Student: The target is the CRISPR-associated endoribonuclease Cas2 from Alphaproteobacteria: MALFVISYDLHNQRDYPRIWQRLEELGAAKLLESLWLLDINNSTTEVRDHLKSYIDQDDSLAVIELKQGSMWATVRAMPNGINWLKQHLRS

The starting nanobody, numbered sequentially along its chain, is: QVQLVESGGGLVQAGGSLRLSCAASGRTFRYYSMGWFRQAPGKEREFVAAIYVNGRTTYYADSVKGRFTISRDNAKNTVYLQMNSLKPEDTAVYYCAATNVLRDPRDSSDYAYWGQGTQVTVSS

Backbone model:
Amino acid sequence: MALFVISYDLHNQRDYPRIWQRLEELGAAKLLESLWLLDINNSTTEVRDHLKSYIDQDDSLAVIELKQGSMWATVRAMPNGINWLKQHLRS
Amino acid sequence: QVQLVESGGGLVQAGGSLRLSCAASGRTFRYYSMGWFRQAPGKEREFVAAIYVNGRTTYYADSVKGRFTISRDNAKNTVYLQMNSLKPEDTAVYYCAATNVLRDPRDSSDYAYWGQGTQVTVSS
């Protein structure tokens, strides 16, 4: 079990980026427009390598592991992401 | 480690319905995509249906599309296969299986954990 923050910069504008569908399939929660939260039983590099194939070659991707007990605060973040934080990282 | 136990198999007449259940034990159910496979006597095990952890994204073998529905209840650690409009060709042992969410849930070689199977027999 590991917790991740996933963020990207996508250069080609799309109505529904490929990485959105994949992150939803993996059970990730969207917190901001380009920032998702994921609870998964894989390594940081496995998650990065997997998601890399869902972005274009000129796009950027970061995968950062959160430790248990990490603190958080948000302003006007998306509800599914806030619920994820409450369930996994008690504020 | 996950242990899988199927139930709900039995004898049913053609055109009938059955609902299979697969109970998963262990804390890791939410980390797996779940699938149903089946094996008829003298045949290789074949893919039937799969469902991702999100509970919404599903795949079906062409032979069962429109008749079978896979679902999962993450709170109960259970995956289901609703089988409607059953045909004699659906007669098989049905296996529940679990694989890592990054693997292809349609490929049996990607599955690490398998149940013991439950027999479904469809009579004409």

Tutor: Every structure and binding outcome here is a computational prediction, and none has been measured.

Student: The first round is Asp110Leu, in the binder's CDR3. How does it fare?

Tutor: It is expected to reduce affinity sharply. Asp110 has no stable contact with the target, yet the mutant cannot be placed reliably. The contacts don't explain this, though the aspartate may help hold the loop in shape.

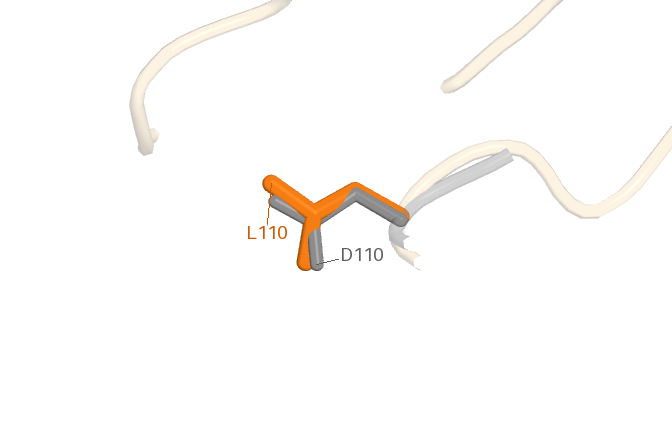
Asp110Leu is laid onto the earlier pose with no target residue near enough to draw; close-ups show old side chains in gray, new ones in orange and target residues in blue. Throughout, dashed lines are the polar contacts of just the one model drawn; the description keeps to bonds found in a majority of the models.

Student: What about Tyr31Phe in CDR1 together with Tyr52Asp in CDR2?

Tutor: The pair underperforms badly in silico, leaving the binding mode uncertain. Tyr31 rests against the target's Met1, Asp39, Ile40 and Asn41 and hydrogen-bonds to Asp39, while Tyr52 lies against target Glu25. Phenylalanine lacks the hydroxyl, and aspartate would bring a negative charge near a glutamate. Either could be responsible.

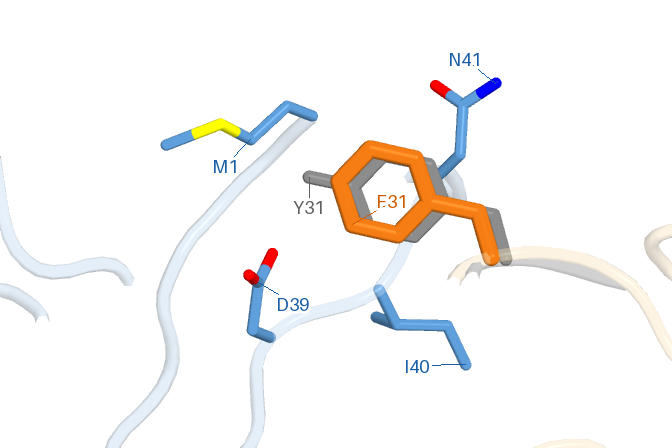
Tyr31Phe is laid onto the earlier pose beside target Met1, Asp39, Ile40 and Asn41.

Student: And Asn100Ser, in CDR3?

Tutor: That is expected to reduce affinity. Asn100 forms a hydrogen bond with the target's Asn42, whereas the serine variant has no dependable pose. Serine can hydrogen-bond too, but it may be too short to reach the same partner.

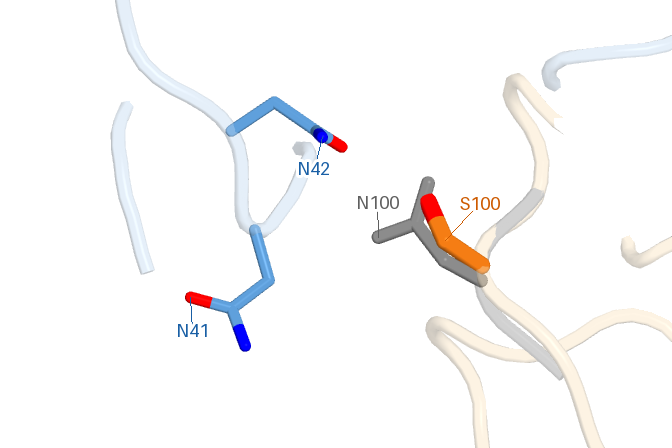
Asn100Ser is shown with target Asn41 and Asn42.

Student: What does Val101Ala do, one position along?

Tutor: It outperforms the starting sequence in silico and becomes the working design. Valine touches the target's Leu26 and Ile40, and its backbone hydrogen-bonds to Arg22. Alanine keeps only that bond, which needs no particular side chain. Losing contacts doesn't itself explain a gain, but a smaller residue may let the loop settle more comfortably.

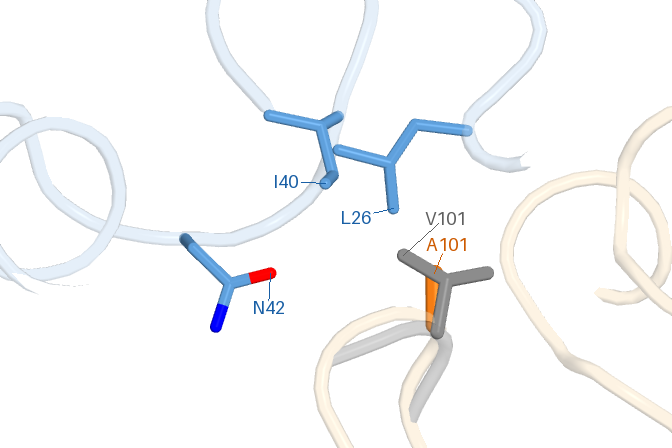
Val101Ala is shown with target Leu26, Ile40 and Asn42.

Student: Next come Tyr52Leu in CDR2 and Arg103Lys in CDR3.

Tutor: Together they are expected to enhance affinity greatly, and both join Ala101 in the working design. Leu52 lies against the target's Glu25, as tyrosine did, and neither residue at 103 has a lasting target contact. Elsewhere, the binder's Ala101 now reaches target Ile40. That suggests a slightly closer fit, but neither mutation can be credited on its own.

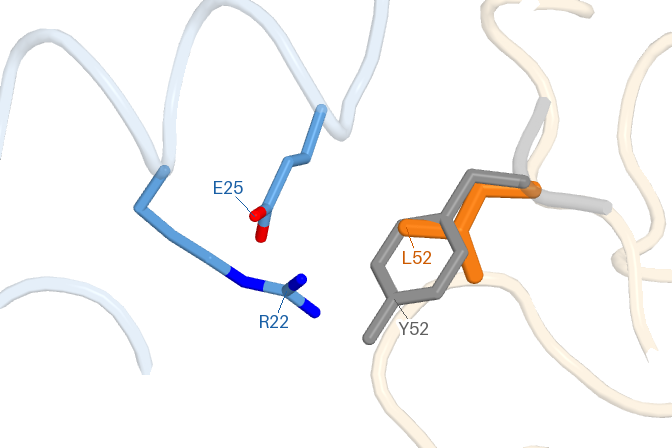
Tyr52Leu is shown with target Arg22 and Glu25.

Student: How does Asn100Tyr compare with that design?

Tutor: It underperforms in silico. The hydrogen bond to target Asn42 gives way to a glancing contact with Asn41, and the binder's Leu102 loses touch with target Glu46. With both a shorter and a bulkier replacement faring worse, asparagine's amide seems to have the reach and geometry this spot needs.

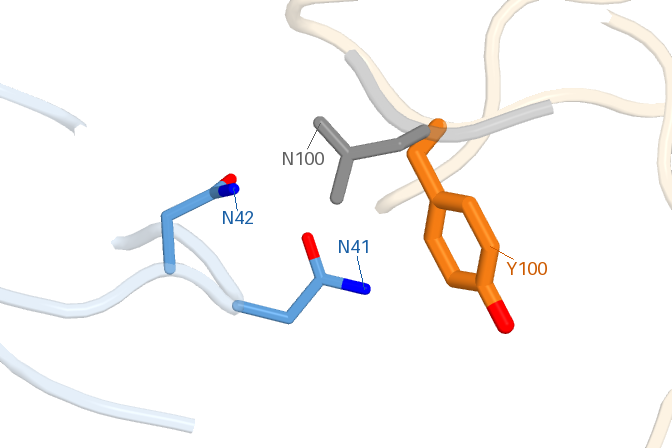
Asn100Tyr is shown with target Asn41 and Asn42.

Student: What happens with Leu102Tyr, also in CDR3?

Tutor: Predicted affinity falls steeply. Leucine nestles among the target's Leu26, Ile40, Asn42, Glu46 and His50. Tyrosine keeps Asn42 and His50 and adds a backbone hydrogen bond to Arg22, but loses the others, including the hydrophobic pair. Other binder contacts go too: Thr57 with Glu25, Asn100 with Asn42, and Ala101 with Ile40. The long, polar-tipped ring probably fits poorly and shifts its neighbors.

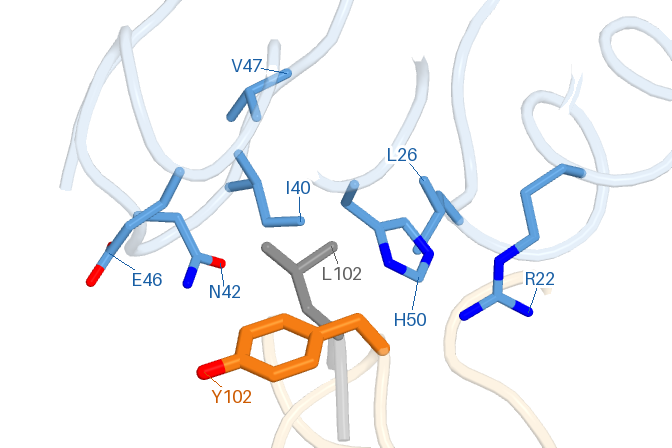
Leu102Tyr is shown with target Arg22, Leu26, Ile40, Asn42, Glu46, Val47 and His50.

Student: Suppose CDR2 takes Leu52Arg and Thr57Ile together.

Tutor: That variant underperforms by a wide margin in silico. Both original residues lie against the target's Glu25, and no trustworthy pose emerges once they are replaced. Arginine might seem a natural partner for glutamate, but target Arg22 is also nearby, and isoleucine removes threonine's hydroxyl. The two effects cannot be separated.

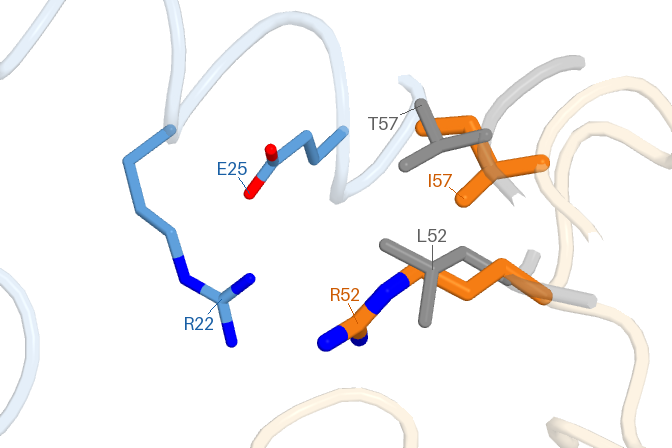
Leu52Arg and Thr57Ile are shown with target Arg22 and Glu25.

Student: Does the charge reversal Arg56Glu, in CDR2, change anything?

Tutor: Predicted affinity is essentially unchanged, so the working design keeps arginine. Arg56 only grazes the target's Glu24, and glutamate makes no persistent contact. Opposite charges in the same neighborhood need not form a useful pair, and this one seems to contribute little.

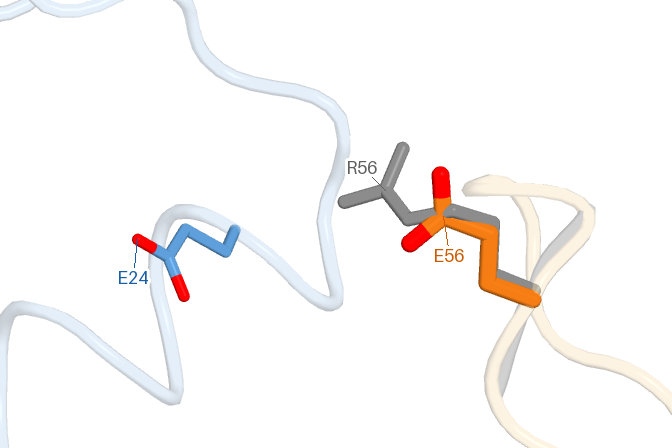
Arg56Glu is shown with target Glu24.

Student: And Val53Asn, in the same loop?

Tutor: It is expected to reduce affinity substantially. Valine makes a hydrophobic contact with the target's Leu26, and asparagine trades that for a hydrogen bond to the Leu26 backbone. An amide must give up bonds to water to make such a bond, so the exchange may not repay the lost nonpolar fit.

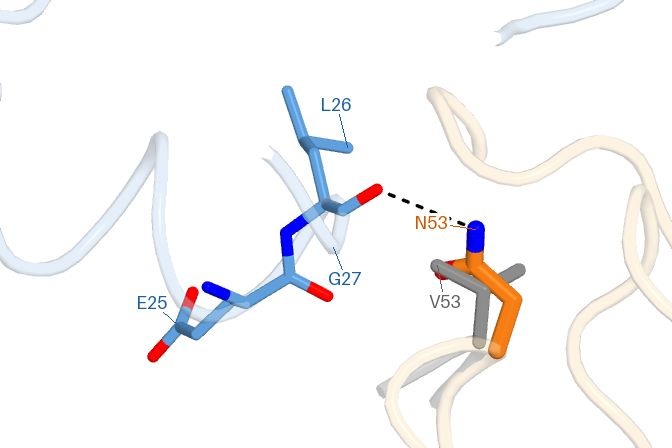
Val53Asn is shown with target Glu25, Leu26 and Gly27.

Student: What about combining Arg56Trp with Leu102Ser?

Tutor: The combination underperforms severely in silico, and its placement on the target is unresolved. Arg56 merely brushes target Glu24, whereas Leu102 fills the pocket by Leu26 and Ile40, which a small polar serine would leave largely empty. That makes serine the likelier cause, although the bulky tryptophan may contribute.

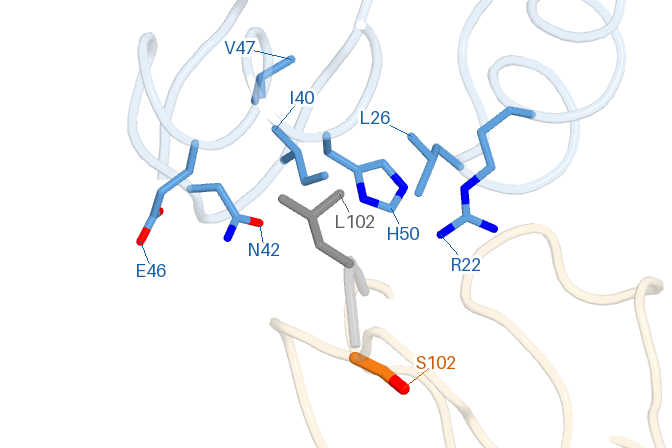
Leu102Ser is laid onto the earlier pose among target Arg22, Leu26, Ile40, Asn42, Glu46, Val47 and His50.

Student: How does Val53Leu fare?

Tutor: A large drop in affinity is predicted. Leucine still touches the target's Leu26, so the contacts alone don't account for it. Since asparagine also does poorly, the position may need valine's compact shape, branched close to the backbone. Being hydrophobic is apparently not enough.

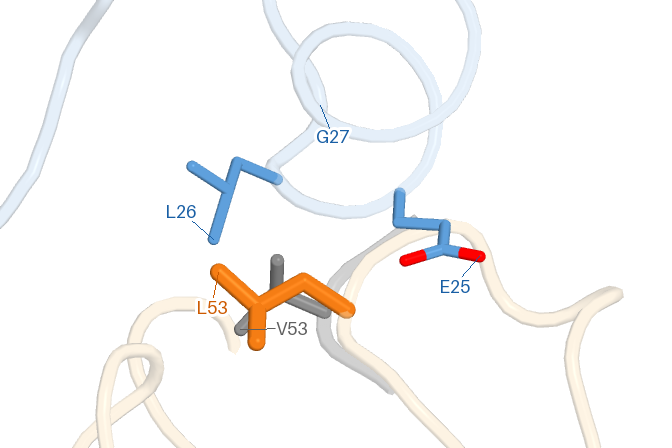
Val53Leu is shown with target Glu25, Leu26 and Gly27.

Student: What is the result for Asn54Ala, next door in CDR2?

Tutor: It underperforms the working design in silico. Asn54 hydrogen-bonds to the backbone of the target's Glu24 and leans on Glu25, while alanine only skims Glu24, Glu25 and Gly27. The binder's Arg56 picks up a bond to the Glu24 backbone, but that does not appear to compensate.

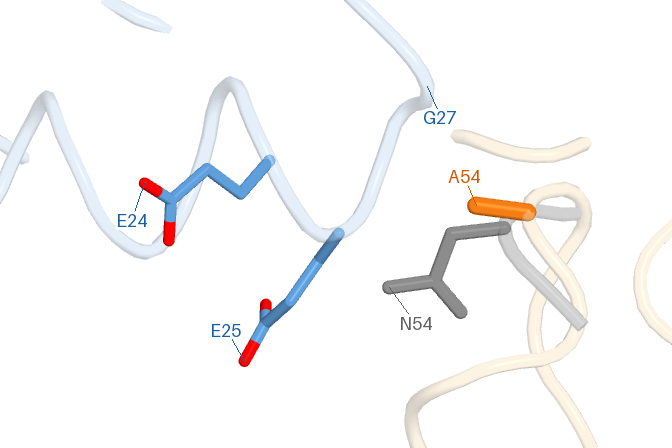
Asn54Ala is shown with target Glu24, Glu25 and Gly27.

Student: And Tyr111Ala, in CDR3?

Tutor: This mutation is expected to enhance affinity, and the working design takes it on. Neither tyrosine nor alanine has a sustained contact with the target, so the interface offers no direct explanation. Removing the ring might change how CDR3 sits against the rest of the nanobody, but that is conjecture.

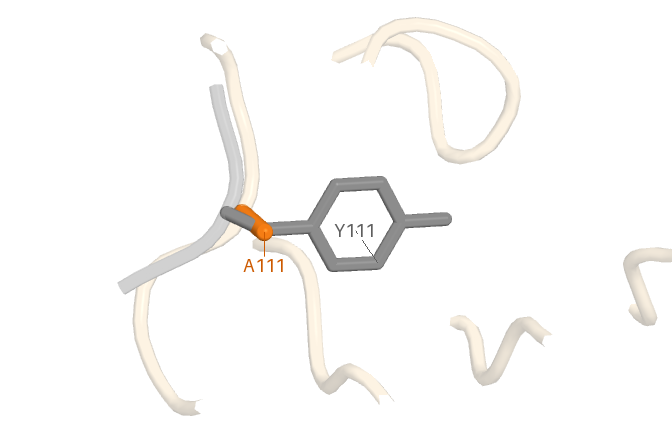
Tyr111Ala is shown with no target residue near enough to draw.

Student: With Ala111 in place, what does Thr57Asn do in CDR2?

Tutor: It performs about equally in silico, and threonine stays. In the current working design, Thr57 makes only a faint contact with the target's Glu25, and asparagine does the same. This edge of the interface seems to accept either small polar side chain.

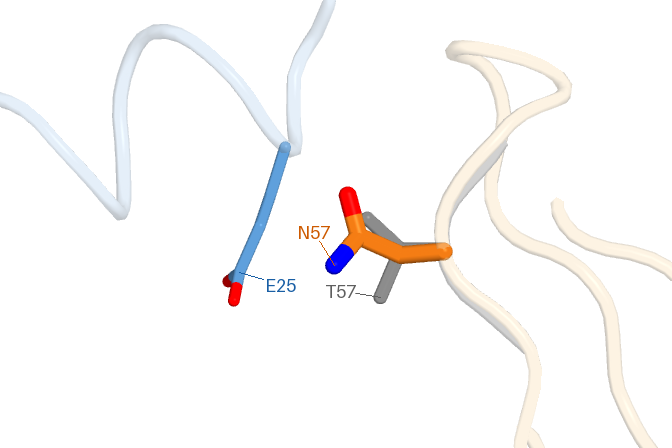
Thr57Asn is shown with target Glu25.

Student: What about Tyr31Ile in CDR1 with Ala101Leu in CDR3?

Tutor: They are expected to reduce affinity markedly. Ile31 keeps the target's Met1 and Asp39 but loses Ile40, Asn41 and the hydrogen bond to Asp39. Leu101 retains the Arg22 bond and Ile40 contact and adds Leu26. The binder's Asn100 gains a bond to the Asn41 backbone, while Asn54 loses its bond to Glu24. Both the missing ring and renewed bulk at 101 could hurt, but this round isolates neither.

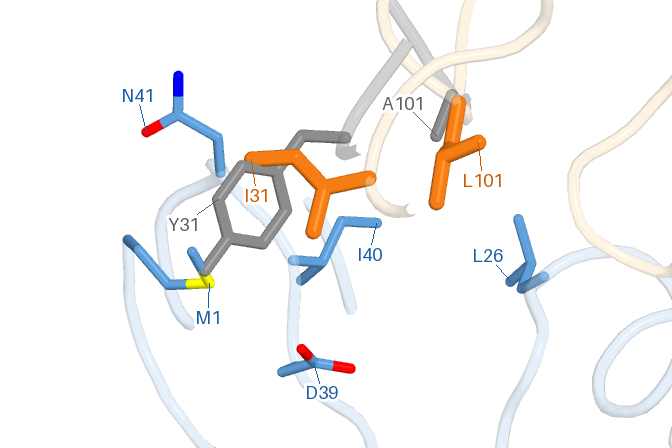
Tyr31Ile and Ala101Leu are shown with target Met1, Leu26, Asp39, Ile40 and Asn41.

Student: How does Leu102Phe turn out?

Tutor: It underperforms in silico. Phenylalanine keeps all of leucine's partners and also reaches target Val47, but the binder's Asn100 loses its bond to Asn42 and Ala101 leaves Ile40. Tyrosine caused those same losses, which suggests that a ring here displaces the adjoining loop. Phenylalanine's milder penalty may reflect its keeping the hydrophobic contacts.

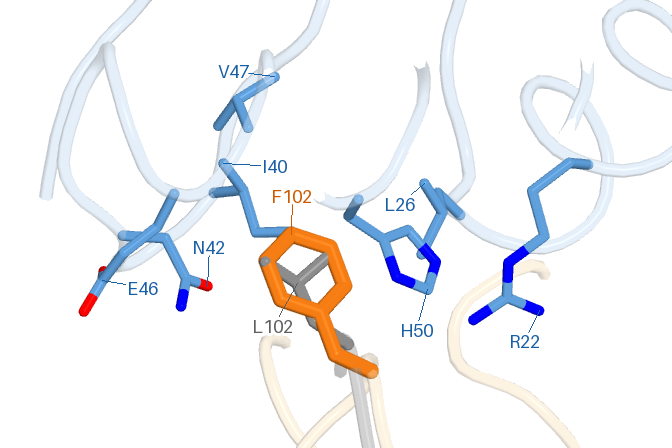
Leu102Phe is shown with target Arg22, Leu26, Ile40, Asn42, Glu46, Val47 and His50.

Student: And Asn54His?

Tutor: Affinity is expected to fall considerably. Histidine lies against the target's Glu24 and Glu25 but lacks asparagine's hydrogen bond to the Glu24 backbone. Alanine lacks it too, so that bond probably matters, and the ring may add an awkward fit.

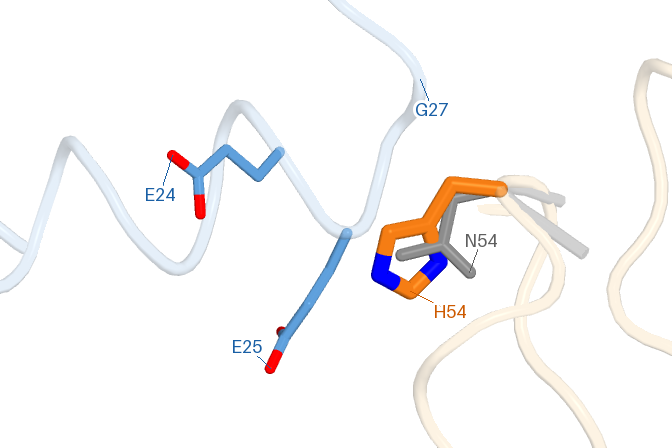
Asn54His is shown with target Glu24, Glu25 and Gly27.

Student: Which design comes out best overall?

Tutor: The one carrying Tyr52Leu, Val101Ala, Arg103Lys and Tyr111Ala. It far outperforms the start in silico, and its interface is predicted with confidence. Its sequence is: QVQLVESGGGLVQAGGSLRLSCAASGRTFRYYSMGWFRQAPGKEREFVAAILVNGRTTYYADSVKGRFTISRDNAKNTVYLQMNSLKPEDTAVYYCAATNALKDPRDSSDAAYWGQGTQVTVSS

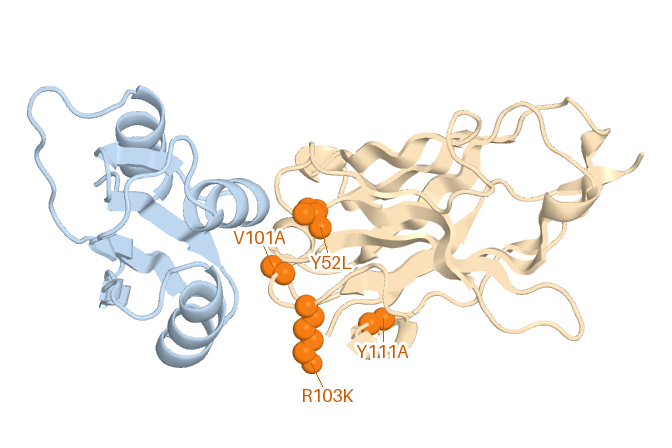
The final complex is shown with the target in pale blue, the binder in pale orange and the side chains that differ from the start as orange spheres.

Student: So what does this target want from a binder?

Tutor: The predictions favor a close, modestly sized fit around the target's Leu26 and Ile40. On the binder, that means leucine at 102, compact valine at 53 and a small alanine at 101, whose backbone bonds to Arg22. They also favor asparagines at 54 and 100, hydrogen-bonding to the target's Glu24 backbone and Asn42.

In CDR1, Tyr31 covers the target's Met1 and Asp39 through Asn41, Arg30 forms a salt bridge with Asp39, and Thr28 touches Met1, although none is mutated alone. Leu52, against target Glu25, is favored in combination with Lys103. Away from the target, the predictions prefer keeping Asp110 and placing alanine at 111, while the binder tolerates glutamate at 56 and asparagine at 57.

They argue against aromatic rings at 102, longer or polar replacements for Val53, and giving up either bonding asparagine. An extra contact seems a poor bargain here when it disturbs the neighboring ones.